A nanobody against a spider RNase H-like domain

The surface this nanobody covers is mostly β-strand, edged by loops, with aromatic and aliphatic side chains lying among charged ones. It belongs to a reverse transcriptase RNase H-like domain-containing protein from Araneoidea. All structures and outcomes here are computed, and none has been measured.

Target sequence: MKQCDPAKPYIIRTDASNFALRAVLAQGEIPDEYPLEYASRLLTSAEKNYSTTEREALAVVWALQKFRGYIEGSEIIVASDRQPQKWLMS

Starting nanobody: QVKLEESGGGLVQAGGSLRLSCAASGSVSSIGMMGWFRQAPGKEREFVADILTSDDSTYYADSVKGRFTIYRDNYKNTVYLQMNSLKPEDTAVYYCNALRSSNNREYWGQGTQVTVSS

Here is the predicted structure of the unmutated complex.
């Protein structure tokens, strides 16, 4: 298990393509954050019919659930291809 | 089932190159993504690169961007990792993995050792 500091915010970077979702959990200072975990998932047939915006939102929701054991009770920064967004999770 | 067999590891001097191969056999038509992870002694496994079988799009860990290239050969159900400009910190056991499209089941190889000497 990687060493992490639960008092510091987590950074989640997501990526949604036509066929897959990818997510990286990290800590530190953007853009020099250090990675802690990687996750990926192939889209279902139904999810391939989503719009680009819908798949980007799906990637965020999926990544939050996937990394829930790390991030519960912590400050979270979510970064997609377009722009960083800041979330609080407790 | 899917079986993955890595090859191409070995000992190389810093600055050198190696090409890893991962051959998939079994129910290979169902594989949607193949990739590489690595684990150095005393460290947790870390992501290196992946490739989608649908469109050959790729994704890389920041630590290997510009030095490593993942690609595949459709005829052989084989993924390759071309590793250039190798550094001692690239020393690890390299594991191939794959995801099944229908259910995202993960398959893993047994690993191949890469050792980069200074």
């Amino acid at each position: 298990m990687k060493q992490c500091d639960p008092a510091k915010p987590y950074i989640i970077r997501t990526d949604a393509s036509n066929f897959a979702l990818r997510a990286v959990l990290a800590q530190g200072e953007i853009p020099d954050e250090y990675p802690l975990e990687y996750a990926s998932r192939l889209l279902t047939s139904a999810e391939k019919n989503y719009s680009t915006t819908e798949r980007e939102a799906l990637a965020v929701v999926w990544a939050l659930q996937k990394f829930r054991g790390y991030i519960e009770g912590s400050e979270i920064i979510v970064a997609s291809d377009r722009q960083p967004q800041k979330w609080l999770m407790s | 089932q899917v079986k993955l067999e890595e090859s191409g590891g070995g000992l190389v001097q810093a600055g050198g190159s190696l090409r890893l191969s991962c051959a998939a056999s079994g129910s290979v038509s169902s594989i949607g993504m193949m990739g590489w992870f690595r684990q150095a002694p005393g460290k947790e496994r870390e992501f290196v690169a992946d490739i989608l079988t649908s469109d050959d799009s790729t994704y890389y860990a920041d630590s290997v961007k510009g030095r490593f290239t993942i690609y595949r050969d459709n005829y052989k159900n084989t993924v390759y990792l071309q590793m250039n400009s190798l550094k001692p910190e690239d020393t690890a056991v390299y594991y191939c993995n794959a995801l099944r499209s229908s259910n995202n089941r993960e398959y893993w190889g047994q690993g191949t050792q890469v050792t980069v000497s200074s």

Numbering runs sequentially along each chain, not by an antibody scheme. At the start, the binder's CDR2 covers target F19, A20, R22 and Y38, framework residues F37 and F47 also meet Y38, and CDR3 lies along target S40, R41 and L42. Each mutation is made in the binder and compared with the baseline, the leading design at that point.

The first variant is N104->L in CDR3, where the asparagine rests against target R41 and L42 and hydrogen-bonds to the L42 backbone. Predicted affinity decreases sharply. The complex cannot be modelled reliably, perhaps because leucine puts a nonpolar group where the backbone needs a polar partner.

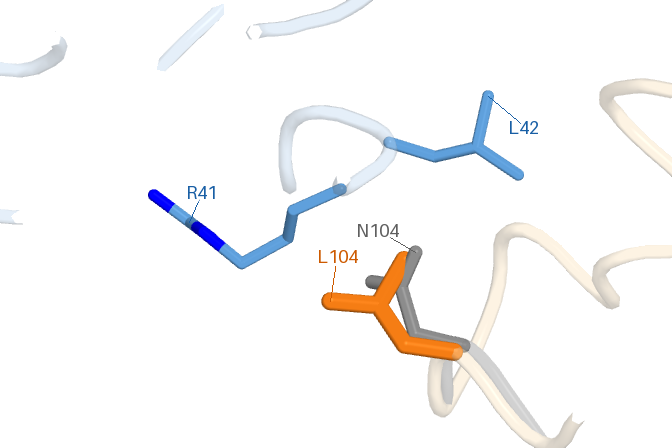
N104->L overlaid on the baseline pose near target R41 and L42, with the old side chain gray, the new one orange and target residues blue. The close-ups each come from a single predicted structure, whose polar contacts are dashed; the description keeps to bonds found in a majority of the models.

Also in CDR3, S101->L replaces a serine that only grazes target L42. The calculation strongly disfavors it. No dependable binding mode emerges, so a nearby leucine on the target is apparently not reason enough to add a hydrophobe.

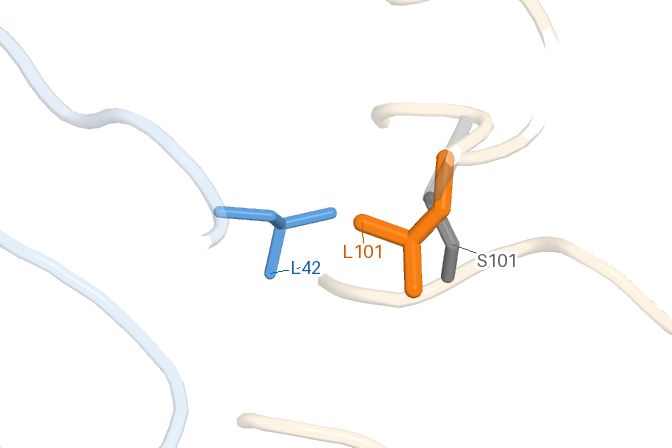
S101->L overlaid on the baseline pose beside target L42.

In CDR2, Y59->L removes a ring that lies against target R22 and Y38. This variant ranks worse. Leucine keeps R22 but loses Y38, as do binder F37 and D50, while A61 and D62 move onto Y38. The broad ring probably holds this patch in register.

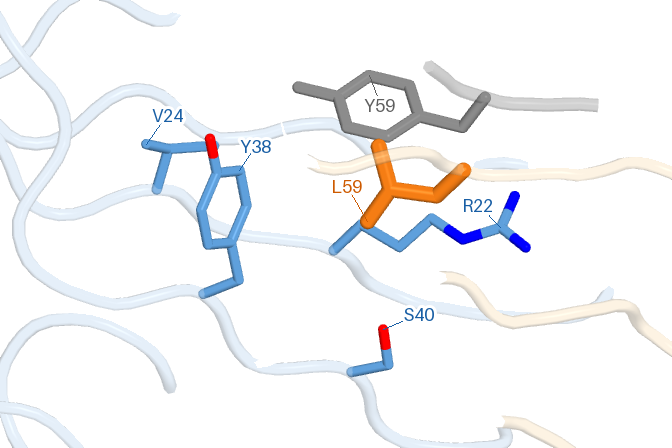
Y59->L with target R22, V24, Y38 and S40.

Y59->K puts a flexible, positive side chain in place of that same ring on R22 and Y38. The modelled interface deteriorates badly, leaving no trustworthy pose. Losing the aromatic surface and bringing a cation near R22 could both contribute.

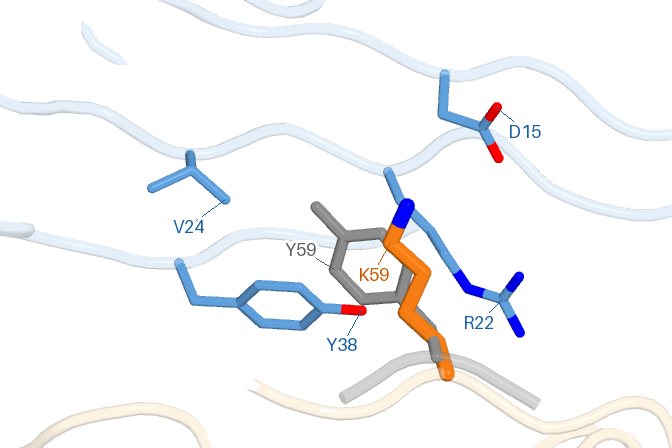
Y59->K with target D15, R22, V24 and Y38.

With S101->F, the serine at the edge of target L42 becomes aromatic. It ranks far worse. The binder's placement is again uncertain, suggesting that this position does not suit bulky nonpolar groups.

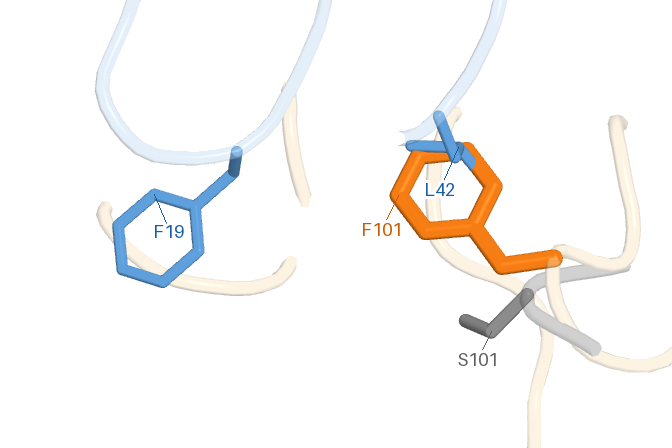
S101->F overlaid on the baseline pose near target F19 and L42.

M33->L changes a CDR1 methionine that sits against target S40. Predicted affinity is about the same, and the baseline keeps methionine. Leucine only brushes S40 and L42, so the snugger contact seems to contribute little.

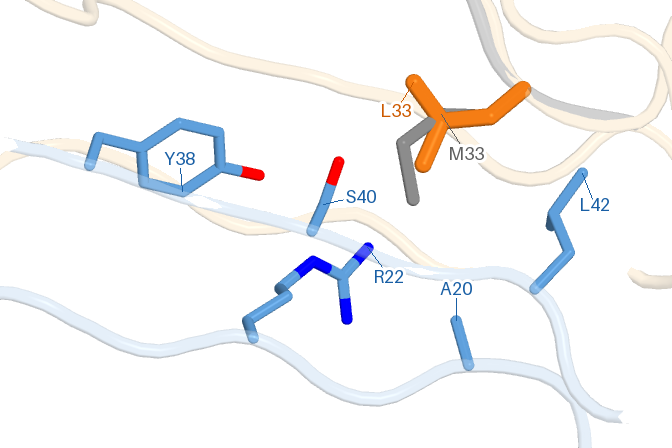
M33->L with target A20, R22, Y38, S40 and L42.

D50->N neutralizes a CDR2 aspartate that forms a salt bridge with target R22 and a hydrogen bond with Y38. The mutation is computed to be unfavorable. Asparagine hydrogen-bonds to both residues and has nearly the same shape, which points to the charge as what matters.

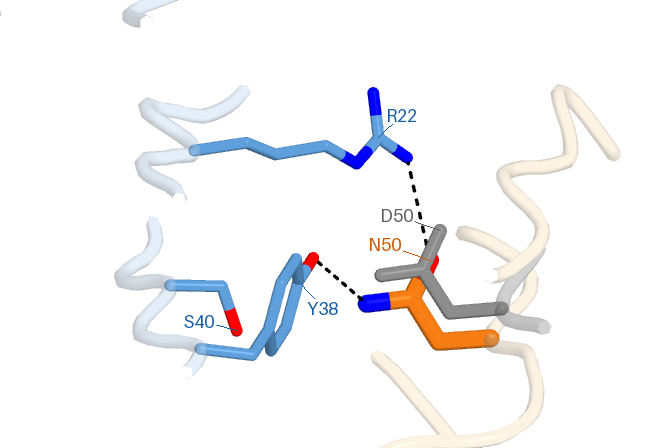
D50->N with target R22, Y38 and S40.

S101->E places an acid where serine skims target L42. Predicted affinity increases, and this variant becomes the baseline. The glutamate forms a salt bridge with K48 on a target helix. The position appears to offer a charged partner that neither leucine nor phenylalanine could use.

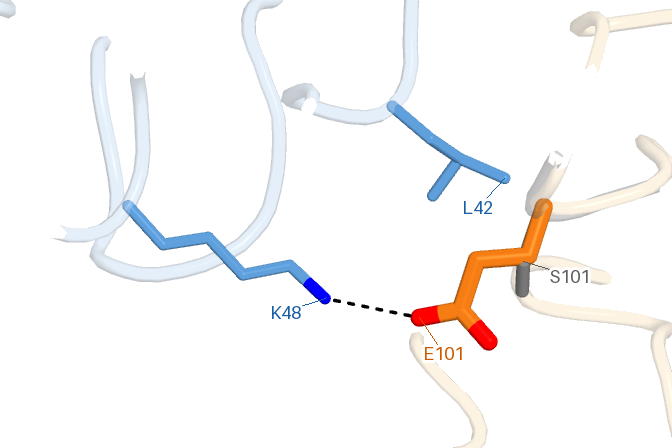
S101->E with target L42 and K48.

L99->G strips away a CDR3 side chain that leans on target L42. The result ranks far worse, and the calculation cannot settle on a pose. Glycine probably costs both a hydrophobic contact and some of the loop's rigidity.

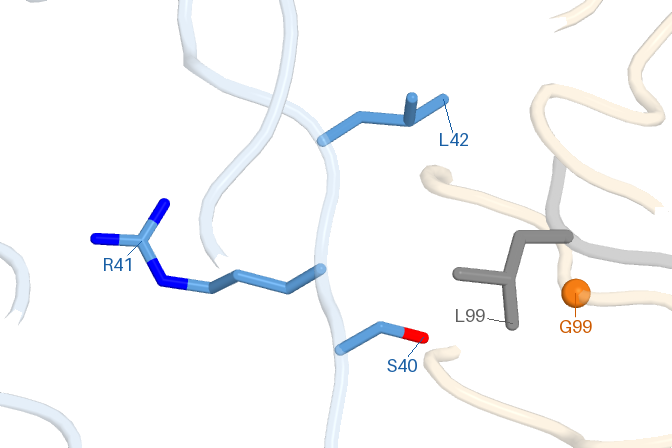
L99->G with target S40, R41 and L42.

Y59->G deletes the tyrosine side chain, which in this baseline touches target D15 as well as R22 and Y38. It is strongly disfavored by the calculation. No convincing complex remains, consistent with the leucine and lysine variants: the ring seems to be an anchor.

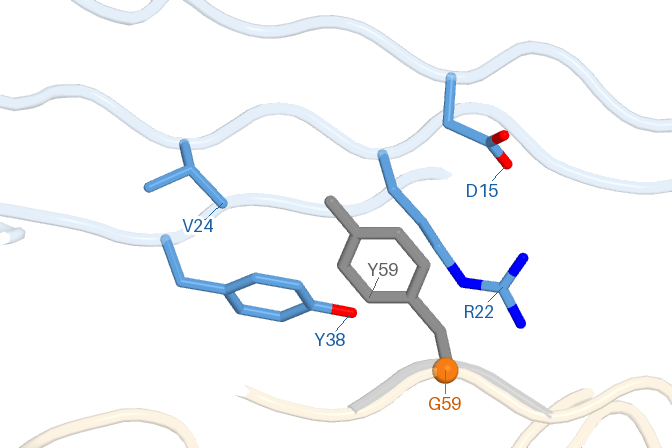
Y59->G overlaid on the baseline pose with target D15, R22, V24 and Y38.

S57->D alters a CDR2 serine in marginal contact with target R22. The modelled interface improves, and the mutation joins E101 in the baseline. D57 makes a salt bridge and a backbone hydrogen bond with R22, and binder L52 now meets that arginine too. These gains apparently outweigh the nearby like charge of target D15 and a lost contact between binder E44 and target K2.

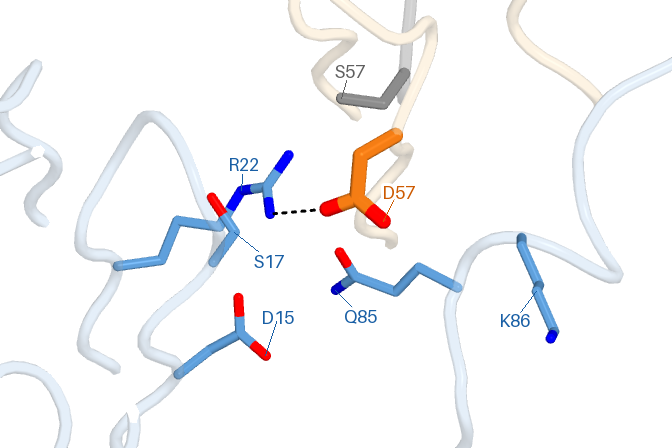
S57->D with target D15, S17, R22, Q85 and K86.

D55->F swaps a CDR2 aspartate lying against target F19 for another aromatic ring. Predicted affinity decreases. The phenylalanine still touches F19, but binder S54 loses it and L52 leaves A20 and R22. Despite a new hydrogen bond from D57 to target S17, the larger residue seems to unseat its neighbors.

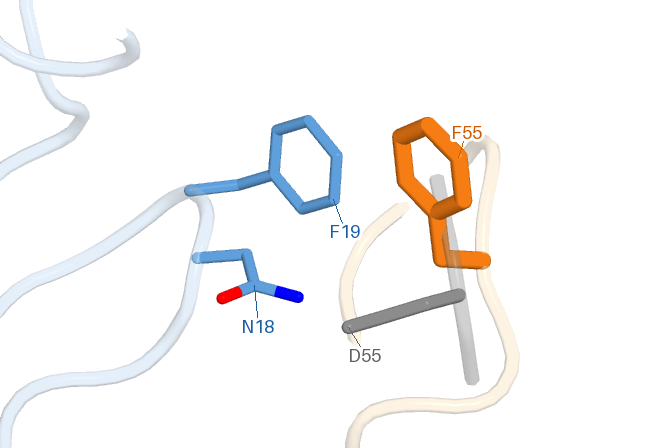
D55->F with target N18 and F19.

T58->I changes a CDR2 threonine at the fringe of target R22. The ranking hardly moves, so threonine stays. Isoleucine is just as peripheral, which probably explains the indifference.

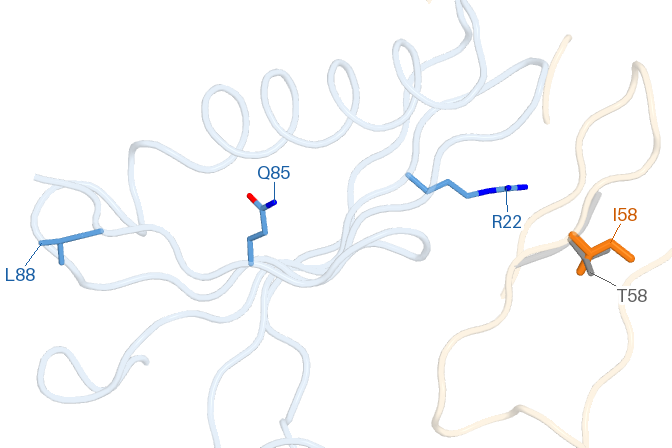
T58->I with target R22, Q85 and L88.

N104->D charges the asparagine that contacts target R41 and L42 and bonds to the L42 backbone. The calculation has no clear preference, and the baseline stands. D104 makes no persistent contact, but binder N103 takes over those interactions, while the E101 salt bridge to K48 is lost. The loop seems able to rearrange around a polar replacement, a rescue not seen with leucine.

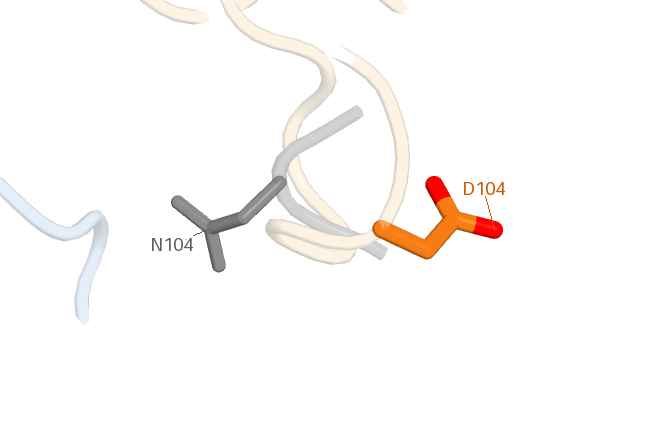
N104->D, with the previous binder overlaid on the new pose and no target residue near enough to show.

G32->N adds a side chain in CDR1, where glycine just reaches target L42. This is computed to be unfavorable. The asparagine settles against L42, but binder N104 loses its packing with R41 and L42, so the new contact likely comes at the expense of better ones.

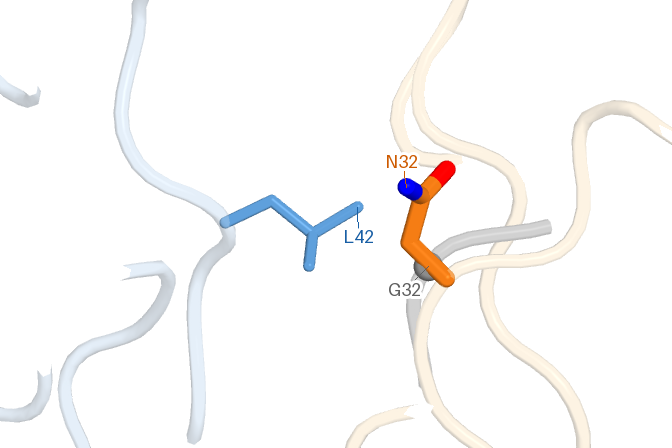
G32->N beside target L42.

S54->G trims a CDR2 serine that rests on target F19. Predicted affinity is essentially unchanged, and serine is retained. Glycine makes only faint contact, suggesting that this side chain adds little.

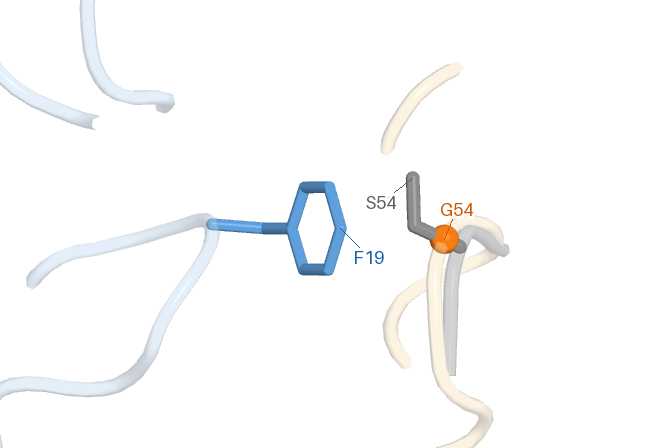
S54->G beside target F19.

R100->K exchanges basic residues in CDR3, where the arginine has only a glancing contact with target L42. The two rank about equally, and arginine remains. Lysine touches L42 just as lightly, so neither seems to do much at the interface.

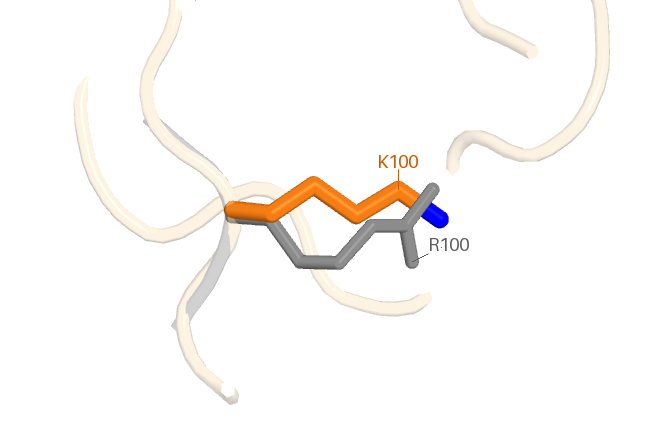
R100->K, with no target residue near enough to show.

L52->F enlarges a CDR2 leucine nestled against target F19, A20 and R22. The modelled interface deteriorates markedly. Phenylalanine keeps A20 and R22 but loses F19, and framework F37 comes away from target Y38. The ring may be too large for this spot and shift the binder, though the contacts only partly explain so large a drop.

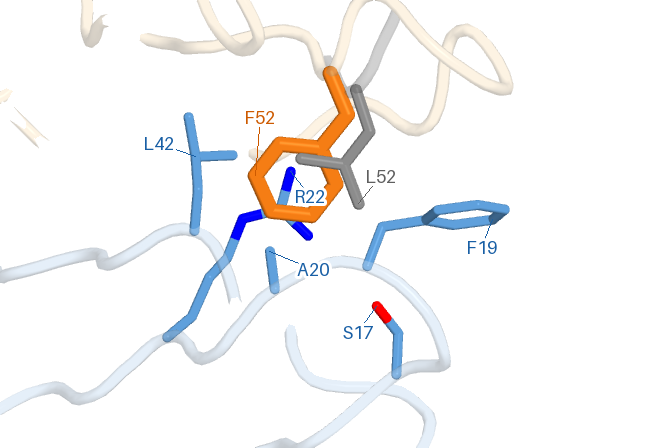
L52->F with target S17, F19, A20, R22 and L42.

The best design carries S101->E and S57->D. It ranks far better than the start, and its interface is predicted with confidence.

Final nanobody: QVKLEESGGGLVQAGGSLRLSCAASGSVSSIGMMGWFRQAPGKEREFVADILTSDDDTYYADSVKGRFTIYRDNYKNTVYLQMNSLKPEDTAVYYCNALRESNNREYWGQGTQVTVSS

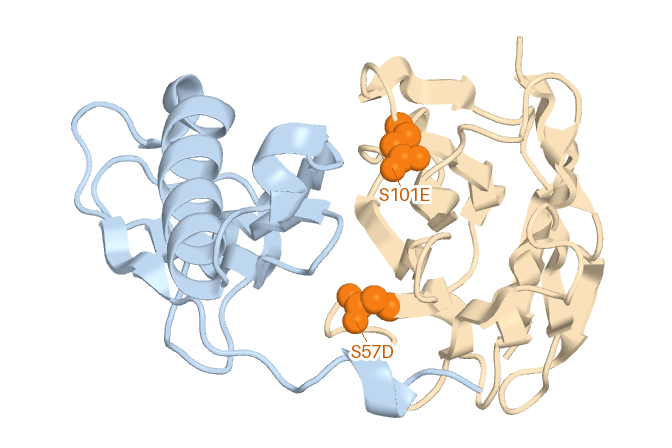
The final complex, with the target pale blue, the binder pale orange and the mutated side chains as orange spheres.

The predictions favor a binder that surrounds target R22 with acids, at positions 50 and 57, and keeps tyrosine at 59 across R22 and Y38, with F37 and F47 also meeting Y38. They favor leucine at 52 against F19, A20 and R22, leucine at 99 against L42, a polar residue at 104 near the L42 backbone, and glutamate at 101 within reach of K48. Positions 33, 54, 58 and 100 tolerate the modest changes tried. The calculation disfavors neutralizing D50, giving up the side chains of Y59 or L99, putting large hydrophobes at 101 or 104, and adding bulk at 32, 52 or 55. On this surface, the predicted gains come from pairing lightly engaged positions with the target's basic residues while leaving the existing packing intact.